Mutating a minibinder against a PBDC1 homolog

The target is the protein PBDC1 homolog from leotiomyceta.

Target sequence: MSKPFNPEEAENLEDMEKQFAVKAVEHLMTYWAILEKVKGSQLRLTKQDDDIYNSFMEAFPDFDPAGTLVEDEMKSKAGKEKWRNWMMKWNKIDDFNFGTMIRTRADAEYDQDTTIFGVRMQFYAVEIARNRAGLNDWIYEKAQKASS

Starting binder: QSLKELIKEIIEYLEKLLEKNPNDKKKRLEIRFLIKIFESILKGKLDKEEEKMAIIFAKFFFKNQ

Structure prediction before any mutation:
Amino acid sequence: MSKPFNPEEAENLEDMEKQFAVKAVEHLMTYWAILEKVKGSQLRLTKQDDDIYNSFMEAFPDFDPAGTLVEDEMKSKAGKEKWRNWMMKWNKIDDFNFGTMIRTRADAEYDQDTTIFGVRMQFYAVEIARNRAGLNDWIYEKAQKASS
Amino acid sequence: QSLKELIKEIIEYLEKLLEKNPNDKKKRLEIRFLIKIFESILKGKLDKEEEKMAIIFAKFFFKNQ
């Protein structure tokens, strides 16, 4: 079924644009640039990283930061419900539900084949865990070699 | 004709646009984000709000080129 374009709906969706797309690209570019200059294992993403990490690992005890996120599992009814139940604890973080891209593996770059569309709170959970495990440090190391 | 076919055409255009912009990191990330979103629509993985955002982002992206 086609979605007819409606100018009034487009104007109302500018707020959604701020949540999902335009801010996501700027945020991801900033994050990547920081990882190129500072090892992820030494990086804090929020003022609440410790609480987020501990809560996430408690709610997702089988999460493996070195593993591969499976989009069909995350986007399934059960997967969405589990993520929502955890994310609602953090609804006072201003950008918790902004749209973003989440890499399926820590050793990938941002590309259409290696990402899942999600929200900022999922990004924080996954990337804090990856950073603490040192799994993003290769980005720094690669950037240092390119500068040499 | 169908919305699905239109989305496939948009993805093909975006893939060509990537090839034409090998050095613009911001534009390349915007294009990759759009491709992933439109592919997700084809696979039925996005809800209605996410689909609306994809259309708006595409509109702003092409308007500002």

Every structure and every effect on binding described here comes from computation, not experiment.

Q: Binder E50, in helix 3, rests against target F117, while binder F60 only grazes target E14 and E17. What do E50Y and F60I do together?

A: The variant is predicted to bind worse. It has no reliable pose, so its contacts cannot be read, and neither mutation can be singled out.

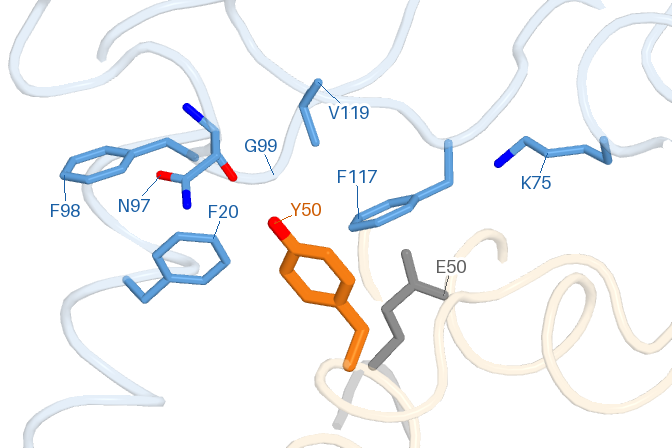
E50Y near target F20, K75 and F117, with the old side chain in gray, the new one in orange and target residues in blue. Dashes in these pictures mark polar contacts in a single prediction; only those that persist from model to model count as bonds in the text.

Q: E51, also in binder helix 3, makes no lasting contact with the target. What about E51Y?

A: Predicted binding is unchanged. The tyrosine finds no steady partner either, and the starting design remains the incumbent.

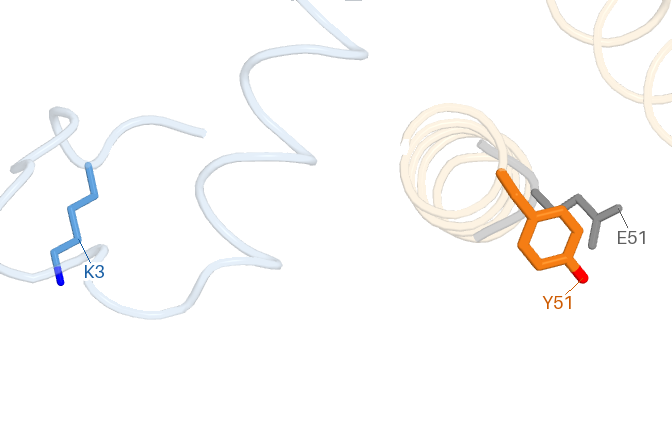
E51Y with target K3.

Q: Binder M53, in helix 3, lies against target E17 and F20. How does M53Y fare?

A: It is predicted to be neutral and is not kept. The pose shifts: Y53 touches F20 but not E17, and binder F60 reaches target K18 and A21. The gains and losses may cancel.

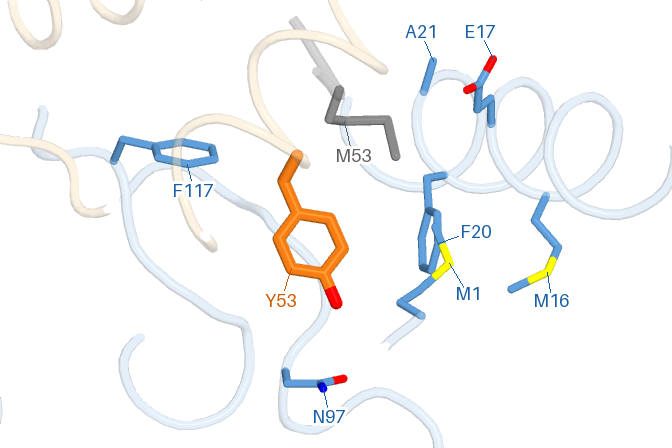
M53Y with target E17, F20 and A21.

Q: In binder helix 2, L29 packs against target V25. What happens with L29Q?

A: This variant is expected to be a weaker binder. No dependable pose emerges, but a polar amide is plausibly a poor substitute for leucine beside a hydrophobic valine.

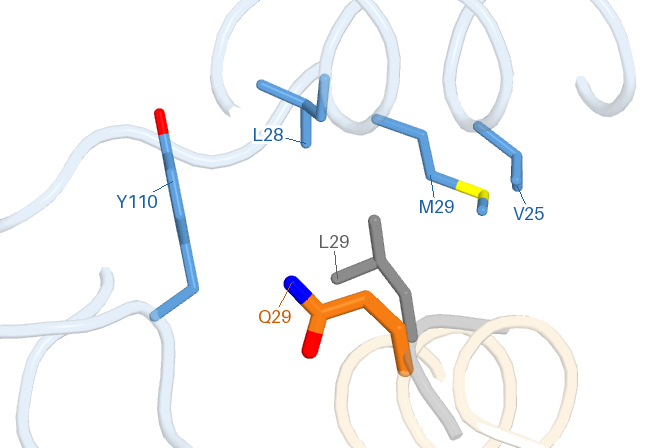
L29Q with target V25, L28 and M29.

Q: K45, in a binder loop, touches target E71 and forms salt bridges with E71 and D72. What does K45Y do?

A: Predicted binding improves greatly, and the variant becomes the incumbent. Y45 lies against target E71 and K75, hydrogen bonds to D72 and makes a backbone hydrogen bond to K80, although binder K36 loses touch with target M101. Exposed salt bridges are often worth little, and a broad ring that can also hydrogen bond probably suits this patch of mixed charges better.

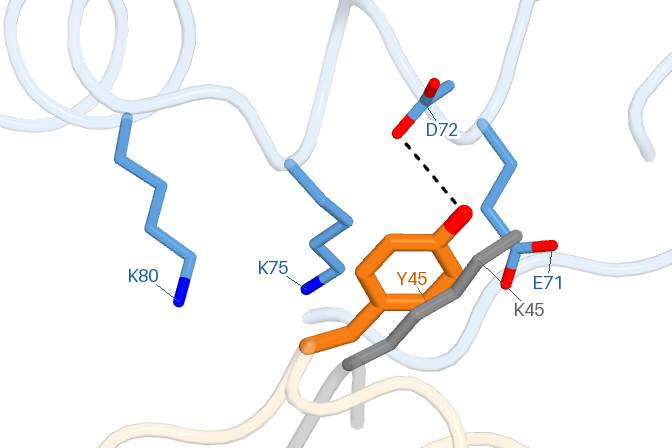
K45Y with target E71, D72, K75 and K80.

Q: In the incumbent, helix 2 residue K26 forms a salt bridge with target E26 and leans on target M29. What about K26I?

A: The modelled interface deteriorates sharply. Isoleucine still touches M29, as binder L29 now does too, but the salt bridge is gone. Here the charge pairing appears to matter.

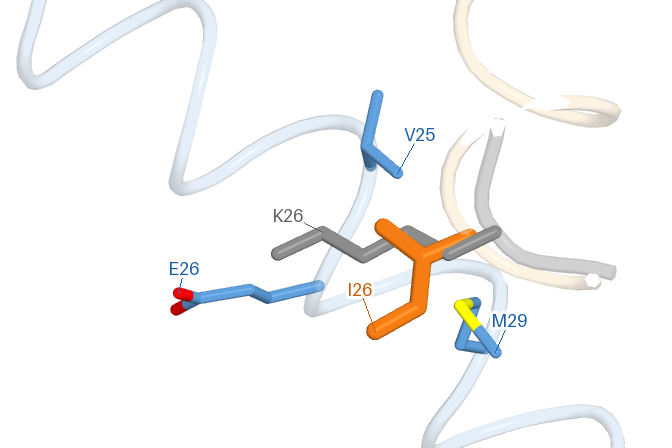
K26I with target V25, E26 and M29.

Q: Binder R32, in helix 2, sits against target D111 in a salt bridge, and K63, in helix 3, has no steady contact. What comes of R32K with K63R?

A: The pair is predicted to be beneficial, and both mutations join the incumbent. K32 keeps the same interactions with D111, and R63 stays unengaged. The contacts neither explain the gain nor show which mutation supplies it.

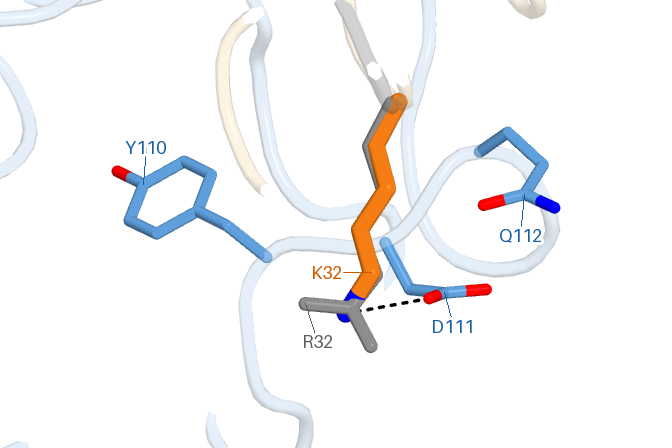
R32K with target Y110, D111 and Q112.

Q: K59, in binder helix 3, has no regular partner on the target. How does K59R do?

A: It is predicted to bind worse. Arginine only brushes target L13 and E17. Binder F57 gains target A21 but loses F20, while binder K26 and M53 lose packing with target E26 and F98. These scattered changes offer no clear cause.

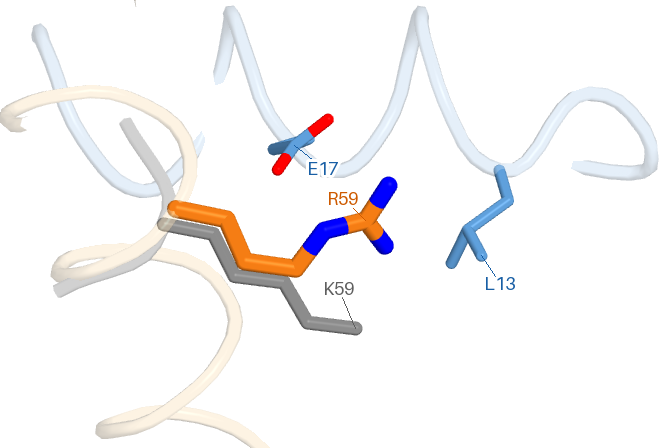
K59R with target L13 and E17.

Q: F33, in binder helix 2, nestles among target A24, V25, T100, M101 and F117. What is the effect of F33M?

A: The variant is expected to be a much weaker binder. The pose moves, leaving M33 against target L28, M101, D111 and T115, and binder K26 loses its salt bridge. A flexible methionine probably cannot fill this largely hydrophobic site and hold the helix in place as a flat ring does.

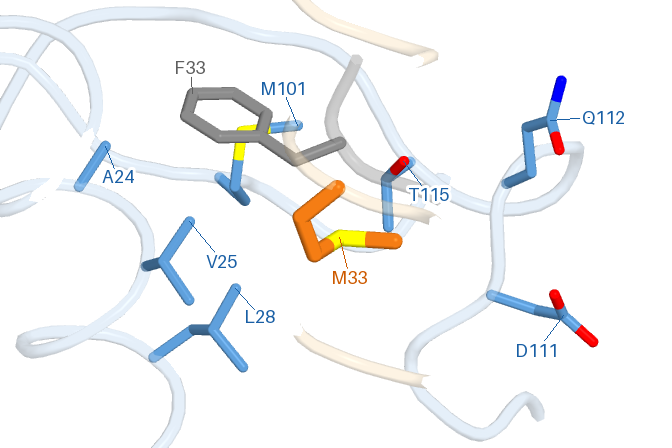
F33M with target A24, V25, L28, M101, D111 and T115.

Q: Binder loop residue L46 contacts target F117. What happens with L46F?

A: Predicted binding is greatly reduced. F46 still meets F117, but binder E50 no longer does, and binder M53 loses target F20 and F98. The larger ring seems to push its neighbours off the target.

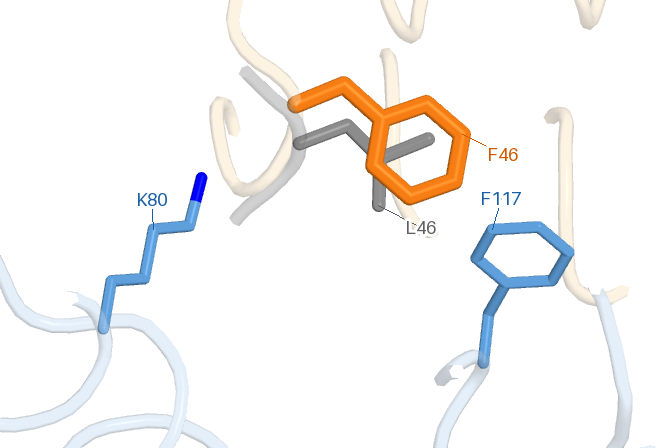
L46F with target K80 and F117.

Q: I37, in binder helix 2, also sits on target F117. What about I37V?

A: It is predicted to be strongly deleterious. Valine keeps the contact and binder K43 gains a salt bridge to target E71, but binder E50 loses its bridge to target K75, and binder K26 and M53 lose some packing. One methyl group fewer may loosen a closely fitted cluster.

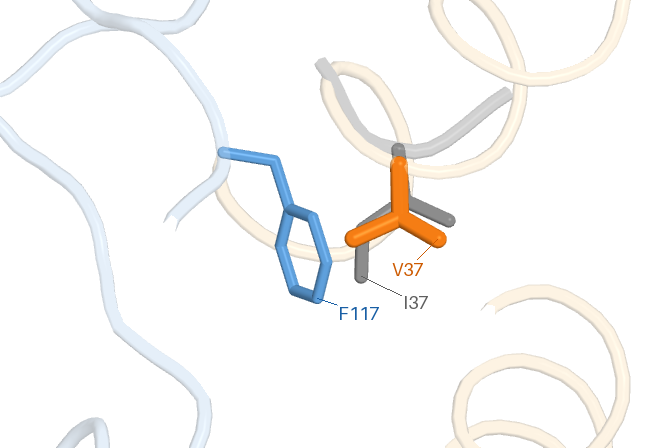
I37V with target F117.

Q: Binder L29 now touches target V25, L28 and M101, next to the F33 site formed by target A24, V25, T100, M101 and F117. What do L29I and F33L do together?

A: The variant is predicted to bind far worse. In a shifted pose, I29 only skims target Y110, L33 lies against target M101, D111 and T115, and the binder's K26 salt bridge breaks. The resemblance to F33M suggests a need for the ring, though L29I may share responsibility.

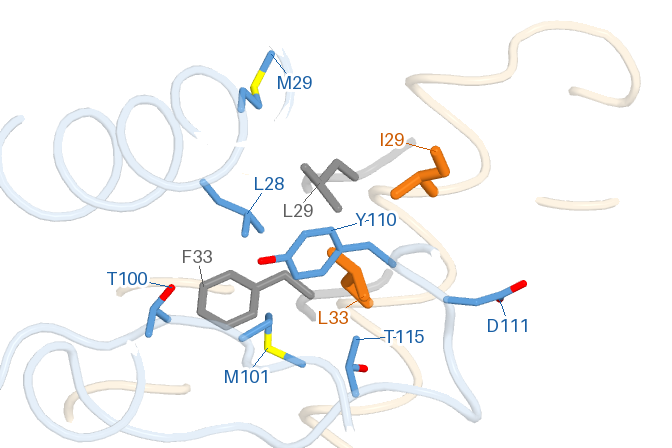
F33L and L29I with target L28, M101, Y110, D111 and T115.

Q: In the incumbent, E50 forms salt bridges with target K75 and K80 as well as touching F117. How does E50Y fare alone?

A: The modelled interface deteriorates badly. Tyrosine reaches target F20, F117 and V119 and hydrogen bonds to the backbone of N97, but the pose shifts. The bridges to the lysines vanish, as does the one from binder K36 to target E71. The new packing apparently cannot make up for the lost charge pairing.

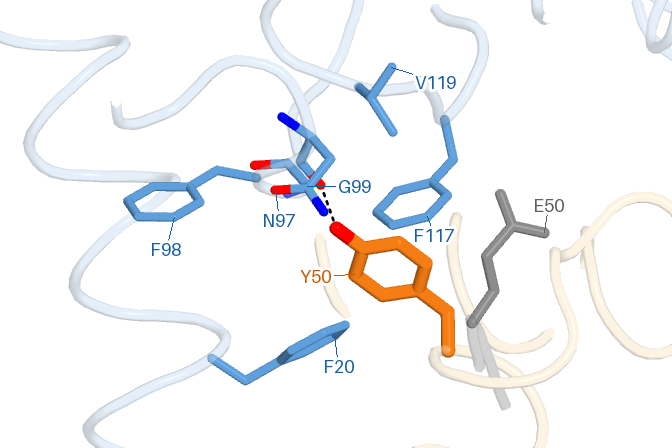
E50Y with target F20, N97, F117 and V119, the old binder overlaid on the new pose.

Q: K25, in binder helix 2, only just reaches target M29. What does K25L do?

A: Predicted binding stays about the same, and the incumbent stands. Leucine's contact with M29 is just as faint, probably too peripheral to matter, though binder F57 picks up target A21.

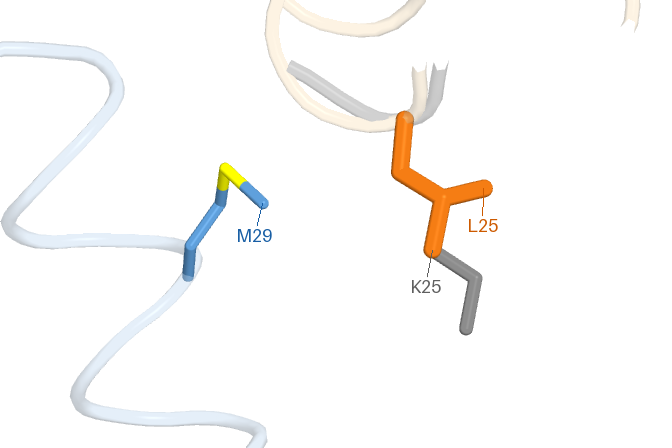
K25L with target M29.

Q: Binder K36, in helix 2, forms a salt bridge with target E71, lies along Q112, T115 and I116, and hydrogen bonds to the T115 backbone. What if K36H is combined with K25M, at the position that grazes target M29?

A: The result is expected to be a far weaker binder. M25 makes no steady contact. H36 hydrogen bonds to E71 and the Q112 and T115 backbones, but the salt bridge is gone, and binder F33 slips off target A24 and T100. Since K25L was tolerated, the shorter, mostly uncharged histidine is the likelier cause, although it was not tried alone.

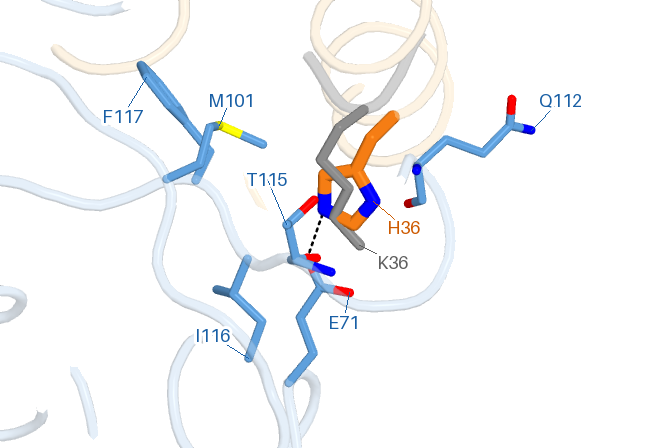
K36H with target E71, M101, Q112, T115 and I116.

Q: A54, in binder helix 3, has no lasting contact with the target. What about A54G?

A: The modelled interface improves, making this the incumbent. Glycine makes no steady contact either, but binder F57 gains target A21. Removing a methyl group might let the helix settle differently, yet K25L gained the same contact without benefit, so the cause is uncertain.

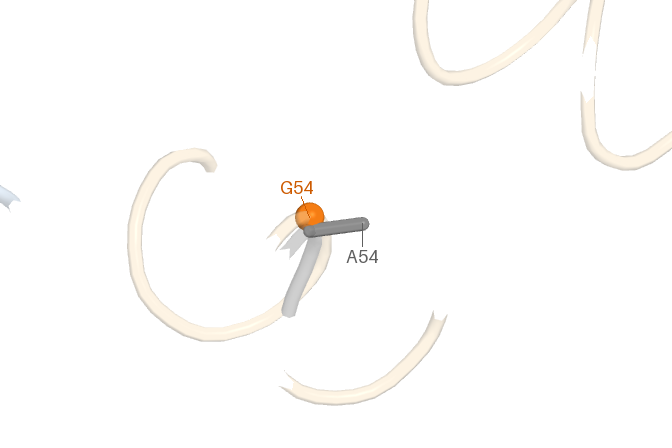
A54G, with no target residue close enough to be drawn.

Q: Binder I35, in helix 2, rests on target Q112, and K59 still has no steady partner. How do I35L and K59R fare together?

A: The pair is predicted to be neutral and is not adopted. L35 keeps Q112, R59 stays unengaged, and binder M53 loses target G99. Either I35L offsets the earlier cost of K59R, or that cost depends on the surrounding sequence.

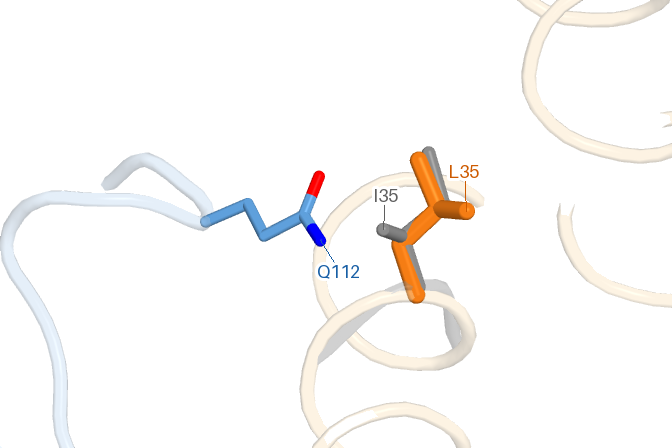
I35L with target Q112.

Q: F60, in binder helix 3, now lies on target A21 and V22. What is the effect of F60Y?

A: Predicted binding is unchanged, so the incumbent stays. Tyrosine covers the same residues, suggesting that the ring makes the contact and the hydroxyl adds little.

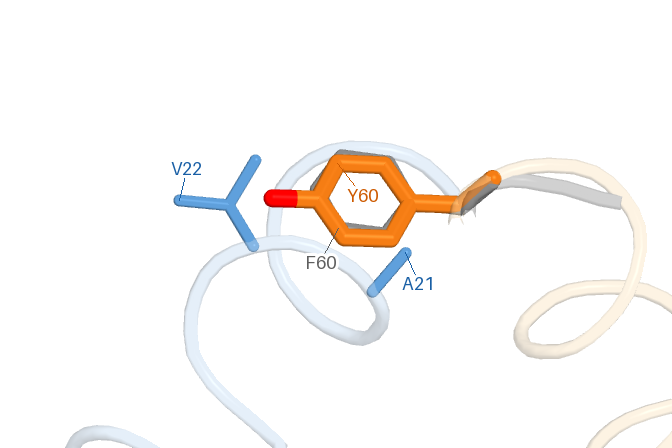
F60Y with target A21 and V22.

The best design carries R32K, K45Y, A54G and K63R. It has a confidently modelled interface and is predicted to bind far better than the starting design.

Final binder: QSLKELIKEIIEYLEKLLEKNPNDKKKRLEIKFLIKIFESILKGYLDKEEEKMGIIFAKFFFRNQ

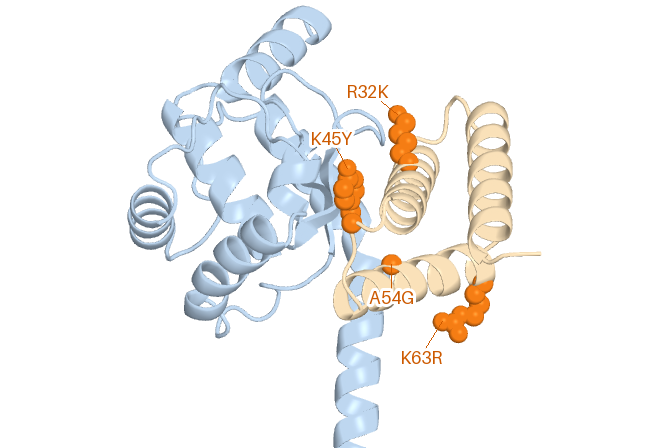
The final complex, with the target in pale blue, the binder in pale orange and the side chains that differ from the start as orange spheres.

The predictions favor a closely fitted hydrophobic centre. That means phenylalanine at binder position 33 against target V25, T100, M101 and F117, leucine at 29 beside V25, and I37 and L46 on F117. Binder M53, I56, F57 and an aromatic ring at 60 extend the cover across target F20 to V25, though the individual roles of I56 and F57 are untested.

Around that centre, the predictions favor tyrosine at binder position 45 against target E71, D72 and K75, along with matched charges: binder K26 with target E26, K32 with D111, E50 with K75, and probably K36 with E71. They disfavor removing the charge at 26 or 50, putting glutamine at 29, losing the ring at 33, shrinking 37 or enlarging 46. Hydrophobic replacements at the peripheral positions 25 and 51 bring no predicted gain.